Antibody recognition of a domain of the cation-independent mannose-6-phosphate receptor

A surface made largely of polar loops poses a chemical problem: a binder must repay the cost of displacing water from groups that are already well solvated. The target here, a domain of the bovine cation-independent mannose-6-phosphate receptor (UniProt P08169), presents such a site to an antibody Fv. All structures and changes in binding are computed, and none has been tested by experiment.

Target sequence: LLCGVSDGKQRFDLSALARHSELEQNWEAVDGSQREAEKKHFFINICHRVLQTGQARGCPEDAAVCAVDKNGSKNLGRFISSPTREKGNIQLSYSDGDECGGGQKIITNITLMCKPGDLESAPVLTTSRADGCFYEFEWRTAAACVL

Starting Fv: VH: QVQLVQSGAEVKKPGASVKVSCKAFGYTFTDYYLHWVRQAPGQGLEWVGWINPNSGRTNYAQKFKGRVTMTRDTSISTAYMELSRLRSDDTAVYYCARDEGYSYGFFDYWGQGTMVTVSS VL: DIQMTQSPSSVSASVGDRVTIACRASQSISSYLNWYQQRPGKAPQLLIYAASSLQSGVPSRFSGSGSGTDFTLTINSLQPEDFATYYCQQDYRWPYTFGGGTKLEIK

Predicted complex (target, then binder):
Amino acid sequence: LLCGVSDGKQRFDLSALARHSELEQNWEAVDGSQREAEKKHFFINICHRVLQTGQARGCPEDAAVCAVDKNGSKNLGRFISSPTREKGNIQLSYSDGDECGGGQKIITNITLMCKPGDLESAPVLTTSRADGCFYEFEWRTAAACVL
Amino acid sequence: QVQLVQSGAEVKKPGASVKVSCKAFGYTFTDYYLHWVRQAPGQGLEWVGWINPNSGRTNYAQKFKGRVTMTRDTSISTAYMELSRLRSDDTAVYYCARDEGYSYGFFDYWGQGTMVTVSS
Amino acid sequence: DIQMTQSPSSVSASVGDRVTIACRASQSISSYLNWYQQRPGKAPQLLIYAASSLQSGVPSRFSGSGSGTDFTLTINSLQPEDFATYYCQQDYRWPYTFGGGTKLEIK
Repeated sequence: LLCGVSDGKQRFDLSALARHSELEQNWEAVDGSQREAEKKHFFINICHRVLQTGQARGCPEDAAVCAVDKNGSKNLGRFISSPTREKGNIQLSYSDGDECGGGQKIITNITLMCKPGDLESAPVLTTSRADGCFYEFEWRTAAACVL
Repeated sequence: QVQLVQSGAEVKKPGASVKVSCKAFGYTFTDYYLHWVRQAPGQGLEWVGWINPNSGRTNYAQKFKGRVTMTRDTSISTAYMELSRLRSDDTAVYYCARDEGYSYGFFDYWGQGTMVTVSS
Repeated sequence: DIQMTQSPSSVSASVGDRVTIACRASQSISSYLNWYQQRPGKAPQLLIYAASSLQSGVPSRFSGSGSGTDFTLTINSLQPEDFATYYCQQDYRWPYTFGGGTKLEIK
């Protein structure tokens, strides 16, 4: 698996966003559509499983995205596919998450968009499908800029 | 009985270095982050940084980068904080504290504190 | 960095009183807010974590509330042993930061 993508002329590398050490923190996002007390928390890593430290300690070991709320944690997808180029952006698709009904497993897509000069921004939840099977995040970051 | 026991008080001159130790008892030393927090006389609490005893990785508050080094010796369950190029405003009690919360970063156990006095 | 502002800086109260202490974050920290008690000459001790969860062994007269940017520690029926300085601390992101402290004096 690669943590980048090349289209022959342009090369992209997301490695700066990967968190490998227990001393680092996962990237986090919060469902802004919920009241503060009922919010679902998302722990996200790039090209790597989430670090099982702090609030993410109970996340499934192979989750690349993990949702946590008062009822527990769920695997929202695994890093089993390399990122792809999508209309000037980079898409990372995490699949084979927890079962969510009808024999389906949860999938999470992250769309990374170039924002020069900003390497420490955060992902934002843009879609949480009502059946619990699909999540989308958008992320404006310098790491998504051409090398 | 979780306990953190720190080394004794130190008196130093400006420009010197100090190394404070924190020995852990009653739990698996490598399973918990250890933090260092200082308190100048009559003042509030200031976070210095942390070490993961399992990996040895560290994170320091920007104010202390370049002057602080945190290490550990897992064979004796002991963490260390070394602060160099001491100034009079480094005079403080230095605490080690354990980061316990499964999903949180609160400090559930603290060492007794080590007074470091920097004076000419 | 996330700045934590406590008010008041000190408060004087009698045994049996109800006391409230405020803590404000410079940005939303959800419920990642902890409260500590520090008696003179002693290390801080954890009272409340996650804004409102009472640490084991802490008397039920202590309670915490709030989320987002505004948080409150409440002591109901103040006891002589509650004379101390109280600190809030956020654990939402690095670096962890503390409020300036509130000194509680017993009349």

HC and LC mark the antibody's heavy and light chains, each numbered sequentially. Every round is compared with the parent, the best design so far.

1. The first round combines HC Arg57Lys in CDR-H2, LC Tyr32Trp in CDR-L1 and LC Trp94Ile in CDR-L3. The starting Fv cannot be placed reliably on the target, so the old residues have no assignable contacts. Basically, the substitutions leave predicted binding as poor as before. The placement remains uncertain, and the starting design stays the parent.

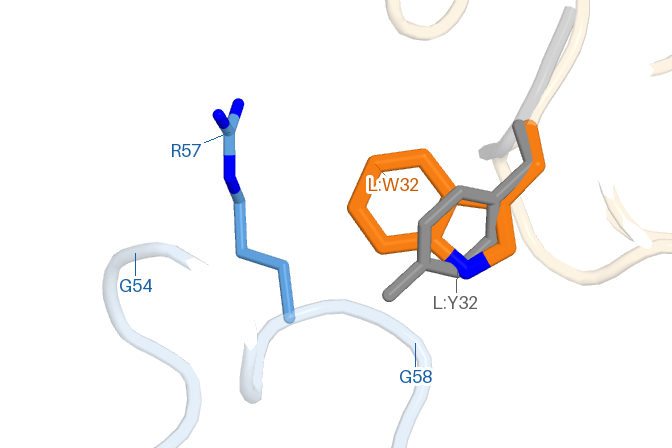
LC Tyr32Trp near target Gly54, Arg57 and Gly58, with the old binder laid onto the new pose; close-ups show old side chains in gray, new ones in orange and target residues in blue. Only one of the repeated predictions is pictured each time, with dashes for its possible hydrogen bonds; the text counts only contacts that most of the models share.

2. HC Arg57Gly and Asn59Lys accompany LC Asp91Ser and Trp94Ile, again with no earlier contacts to consult. Our model estimates that the set greatly boosts binding, and it becomes the parent. LC Ser91 forms a backbone hydrogen bond to target Arg57, which LC Ile94 grazes, while neither new HC residue makes a lasting contact. Smaller side chains may let the loops settle against the target, but no single substitution can take the credit.

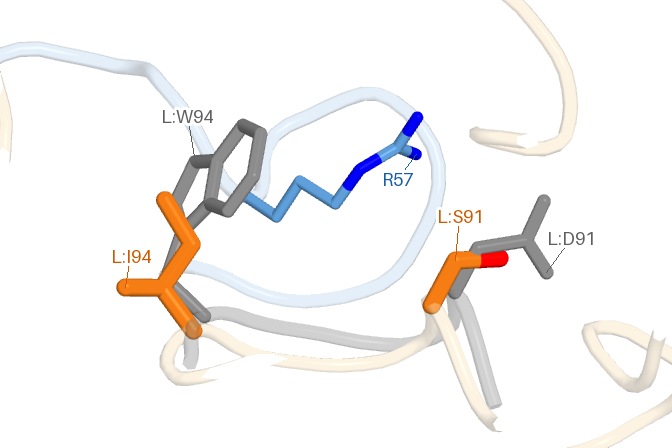
LC Asp91Ser and Trp94Ile beside target Arg57, with the old binder laid onto the new pose.

3. HC Lys59Asn, LC Ser30Lys and LC Ser31Asn replace residues that have no regular partner on the target. The predicted call is that they probably reduce binding, and the parent stands. The variant lacks a dependable pose, so contacts cannot explain the result.

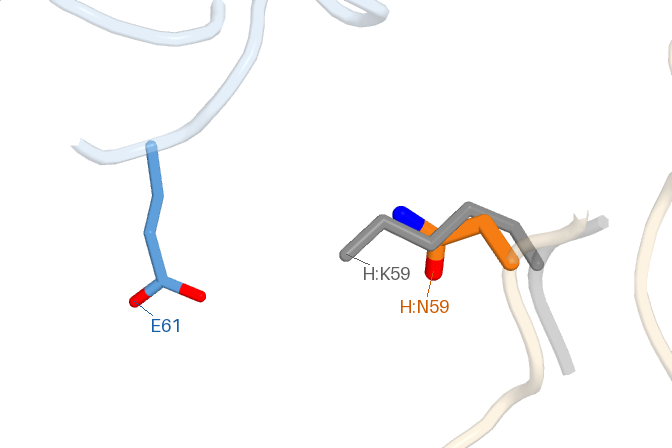
HC Lys59Asn with target Glu61.

4. HC Gly57Arg and Lys59Asn restore the starting CDR-H2 at positions that do not steadily touch the target. Here the pair sharply lowers predicted binding and is discarded. The defined pose disappears, so the LC substitutions of round 2 appear insufficient alone. HC Gly57 may supply room or backbone flexibility, although its effect is not separated from that of HC Lys59.

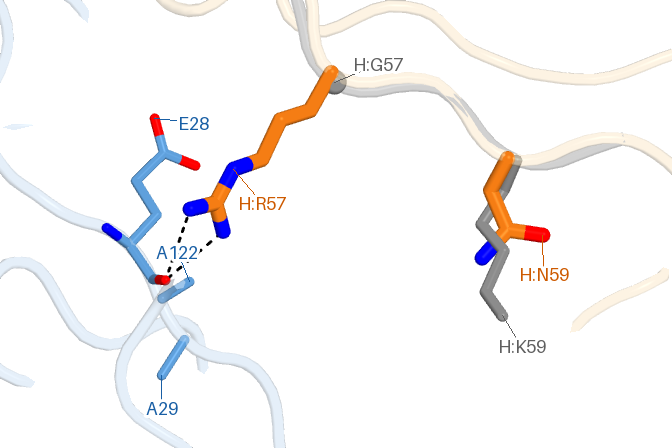
HC Gly57Arg and Lys59Asn with target Glu28, Ala29 and Ala122, the old binder overlaid on the new pose.

5. HC Gly57Tyr and Lys59Arg join LC Ser91Asp. Of the old residues, only the serine engages the target, through its backbone hydrogen bond to target Arg57. Basically, the combination pushes predicted binding far downward, and the parent is kept. No reliable placement survives. Bulk at HC 57 or the cost of burying a carboxylate at LC 91 could be responsible.

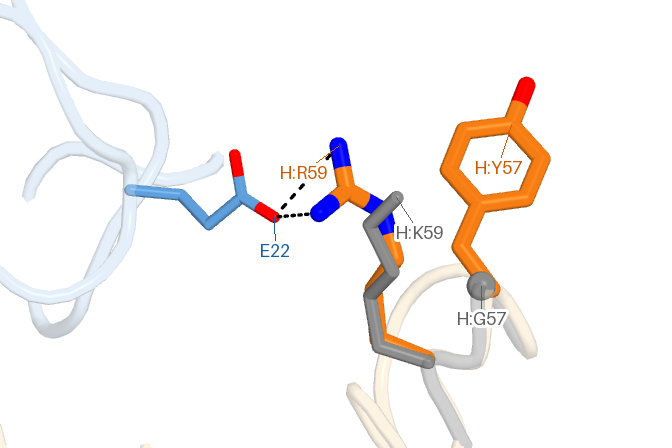
HC Lys59Arg and Gly57Tyr with target Glu22, the old binder overlaid on the new pose.

6. HC Glu100Asp and Gly101Trp alter CDR-H3 residues that lack persistent contacts. Our model estimates that the pair boosts binding, and both are carried forward. HC Trp101 lies against target Val68 and Gly72 and makes a backbone hydrogen bond to target Arg57. HC Asp100 just brushes that arginine, while LC Tyr96 stops packing against it. The indole plausibly helps by covering a small nonpolar patch, though it is not tested alone.

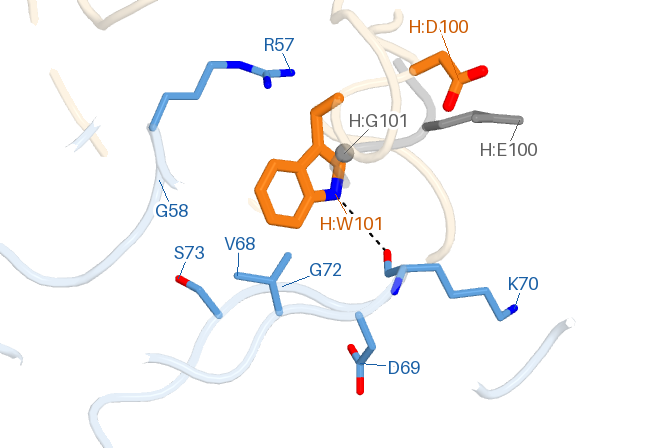
HC Gly101Trp and Glu100Asp among target residues including Arg57, Val68 and Gly72.

7. HC Leu34Met changes a CDR-H1 residue with no stable contact, and HC Lys59Arg one that only skims target Gln52. The predicted call is essentially no change in binding, so neither is kept. HC Met34 also finds no partner, whereas HC Arg59 hydrogen-bonds to the backbone of target Gly58 and Cys59. Such bonds may do little more than replace those made with water.

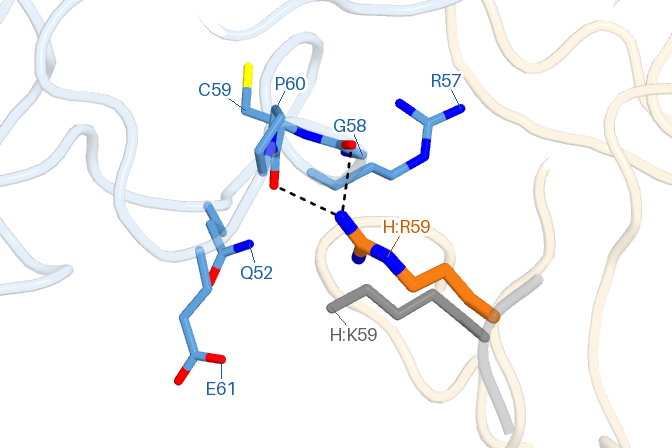
HC Lys59Arg near target Gln52, Gly58 and Cys59.

8. LC Ser30Arg lengthens a CDR-L1 side chain that has no consistent contact. Here the substitution keeps modeled binding about steady, and the parent remains. The arginine grazes target Gln25, HC Trp101 trades target Val68 for Lys70, and LC Gln27 loses a hydrogen bond to target Glu22. These shifts may roughly cancel.

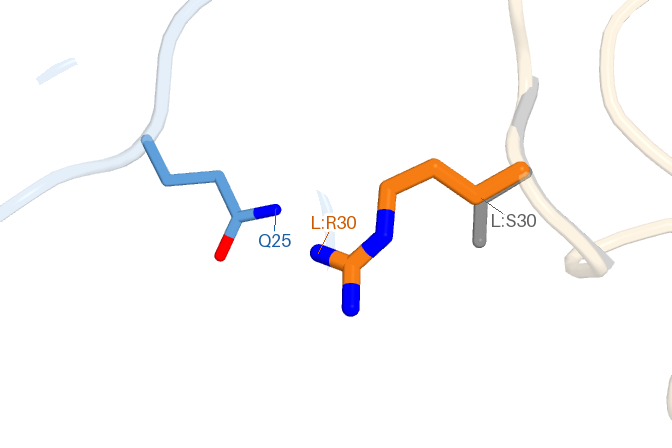
LC Ser30Arg with target Gln25.

9. HC Lys59Asn, Asp100Glu and Trp101Pro come together. The lysine and aspartate lightly touch target Gln52 and Arg57, respectively, while the tryptophan engages target Arg57, Val68 and Gly72. Basically, the set drives predicted binding steeply downward and is dropped. HC Asn59 has no firm contact, HC Glu100 still brushes target Arg57, and LC Tyr96 regains its packing there. HC Pro101 meets target Lys70 and Gly72 but loses Val68 and the backbone hydrogen bond. Proline has neither an amide hydrogen nor a broad aromatic face, which may account for part of the loss.

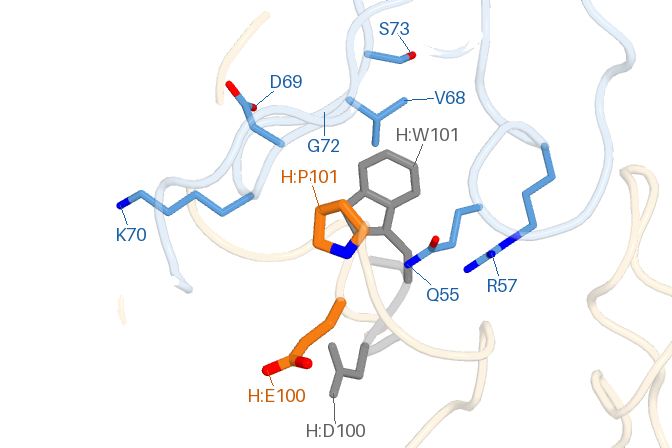
HC Trp101Pro and Asp100Glu near target Arg57, Val68, Lys70 and Gly72.

10. HC Lys59Arg is paired with LC Ser28Tyr. The lysine skims target Gln52, and the serine has no settled partner. Our model estimates that the pair improves binding, making this the new parent. HC Arg59 rests on target Gly58 and hydrogen-bonds to the backbone of Gly58 and Cys59, while LC Tyr28 lies against target Leu23. Comparison with round 7 suggests that the tyrosine's nonpolar contact contributes, but neither round isolates a substitution.

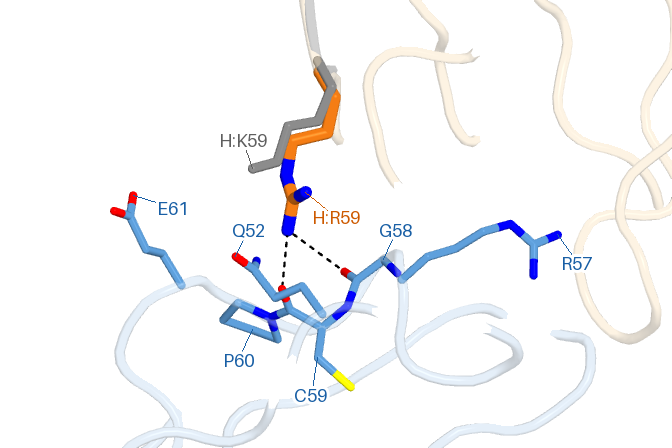
HC Lys59Arg with target Gln52 and the stretch from Arg57 to Glu61.

11. LC Tyr92Trp enlarges a CDR-L3 residue that covers target Thr53 and Gly54 and shares a backbone-to-backbone hydrogen bond with the glycine. The predicted call is that binding hardly moves, and the tyrosine stays. Tryptophan preserves these contacts, suggesting that either ring suffices. Elsewhere, HC Asp31 gains packing against target Lys70, HC Tyr102 loses its bond to the target Lys39 backbone, and LC Tyr28 leaves target Leu23.

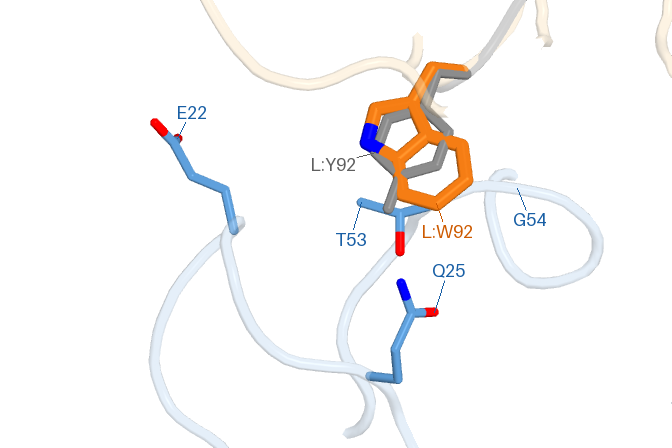
LC Tyr92Trp near target Glu22, Gln25, Thr53 and Gly54.

12. HC Arg59Gln and Trp101Ser replace the arginine bonded to target Gly58 and Cys59, and the tryptophan that engages target Arg57, Val68, Gly72 and Ser73. Here the pair greatly lowers computed binding and is not retained. The Fv can no longer be placed with confidence. The likely cause is the loss of aromatic surface, of guanidinium hydrogen bonds, or of both.

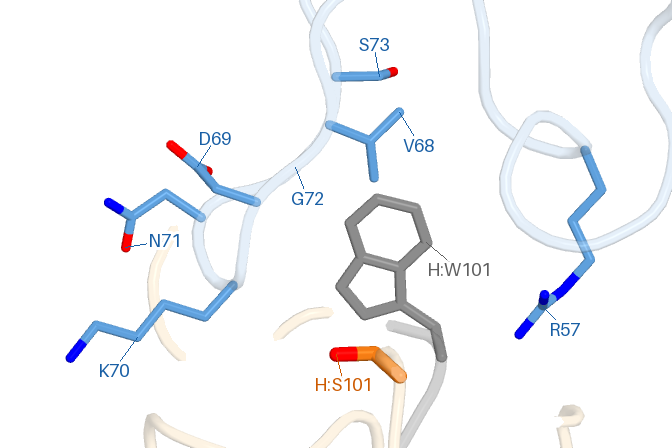
HC Trp101Ser near target Arg57, Val68, Gly72 and Ser73.

13. LC Arg24Gln, at a CDR-L1 position without a regular contact, accompanies LC Tyr92Trp, where the tyrosine sits on target Thr53 and Gly54. Basically, the pair moves predicted binding neither up nor down, leaving the parent in place. LC Gln24 remains unengaged, and LC Trp92 keeps the tyrosine's contacts. HC Trp101 gains a hydrogen bond to the target Lys70 backbone, perhaps offsetting the one lost between HC Tyr102 and target Lys39.

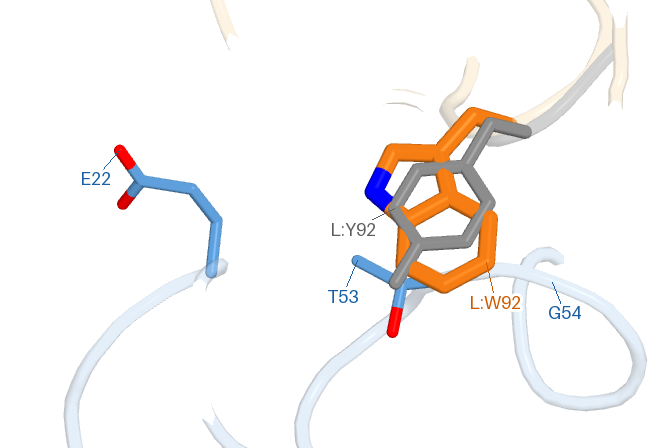
LC Tyr92Trp with target Glu22, Thr53 and Gly54.

14. HC Lys65Gln, in the framework, and LC Ser30Arg replace residues with no sustained contact. Our model estimates that they diminish binding, so the parent is retained. HC Gln65 finds no partner, and LC Arg30 grazes target Gln25. HC Asp31, Tyr33 and Asn54 gain packing against target Lys70, Gly72 and Asn71, respectively, but HC Trp101 leaves target Val68 and Gly72, and HC Arg59 loses its bond to target Gly58. This exchange may explain the decline. LC Ser30Arg alone is neutral on an earlier parent, so the responsible substitution is uncertain.

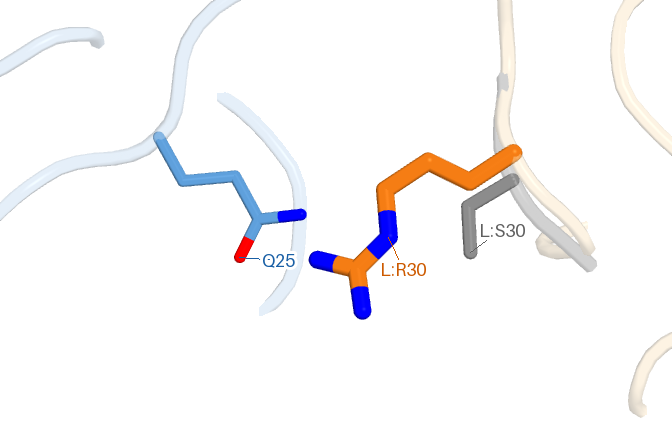
LC Ser30Arg beside target Gln25.

The best design is that of round 10, carrying HC Arg57Gly, Asn59Arg, Glu100Asp and Gly101Trp with LC Ser28Tyr, Asp91Ser and Trp94Ile. It is predicted to bind far better than the start, with moderate confidence in the modeled interface.

Final Fv: VH: QVQLVQSGAEVKKPGASVKVSCKAFGYTFTDYYLHWVRQAPGQGLEWVGWINPNSGGTRYAQKFKGRVTMTRDTSISTAYMELSRLRSDDTAVYYCARDDWYSYGFFDYWGQGTMVTVSS VL: DIQMTQSPSSVSASVGDRVTIACRASQYISSYLNWYQQRPGKAPQLLIYAASSLQSGVPSRFSGSGSGTDFTLTINSLQPEDFATYYCQQSYRIPYTFGGGTKLEIK

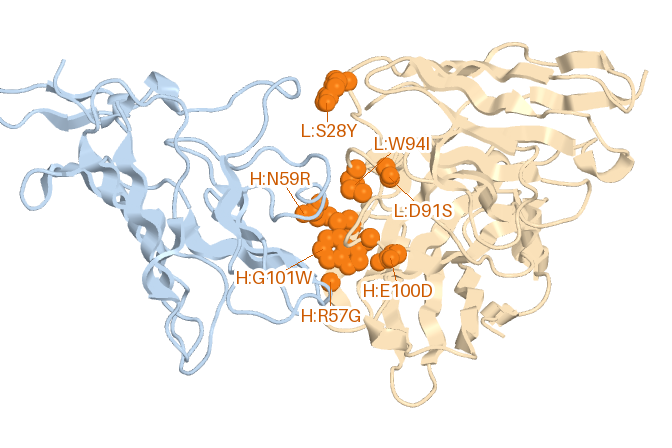
The final complex, with the target in pale blue, the binder in pale orange and side chains that differ from the start as orange spheres.

The predictions favor a binder that surrounds target Arg57 with hydrogen bonds, here from HC Trp101, HC Ser103, LC Ser91 and LC Tyr96, and lays aromatic rings on the neighboring surface. HC Trp101 and Tyr102 cover the region around target Val68, HC Trp50 meets target Gly58, LC Tyr32 and Tyr92 meet target Gly54, and LC Tyr28 reaches target Leu23. Tryptophan serves about equally well at LC 92. Salt bridges join HC Asp31 to target Lys70 and LC Arg93 to target Glu22, although neither position is varied.

The favored combinations have glycine at HC 57, a long basic side chain at HC 59, tryptophan at HC 101 and a small neutral residue at LC 91. On the evidence of grouped substitutions, the predictions argue against bulk at HC 57, asparagine or glutamine at HC 59, aspartate at LC 91, and proline or serine at HC 101.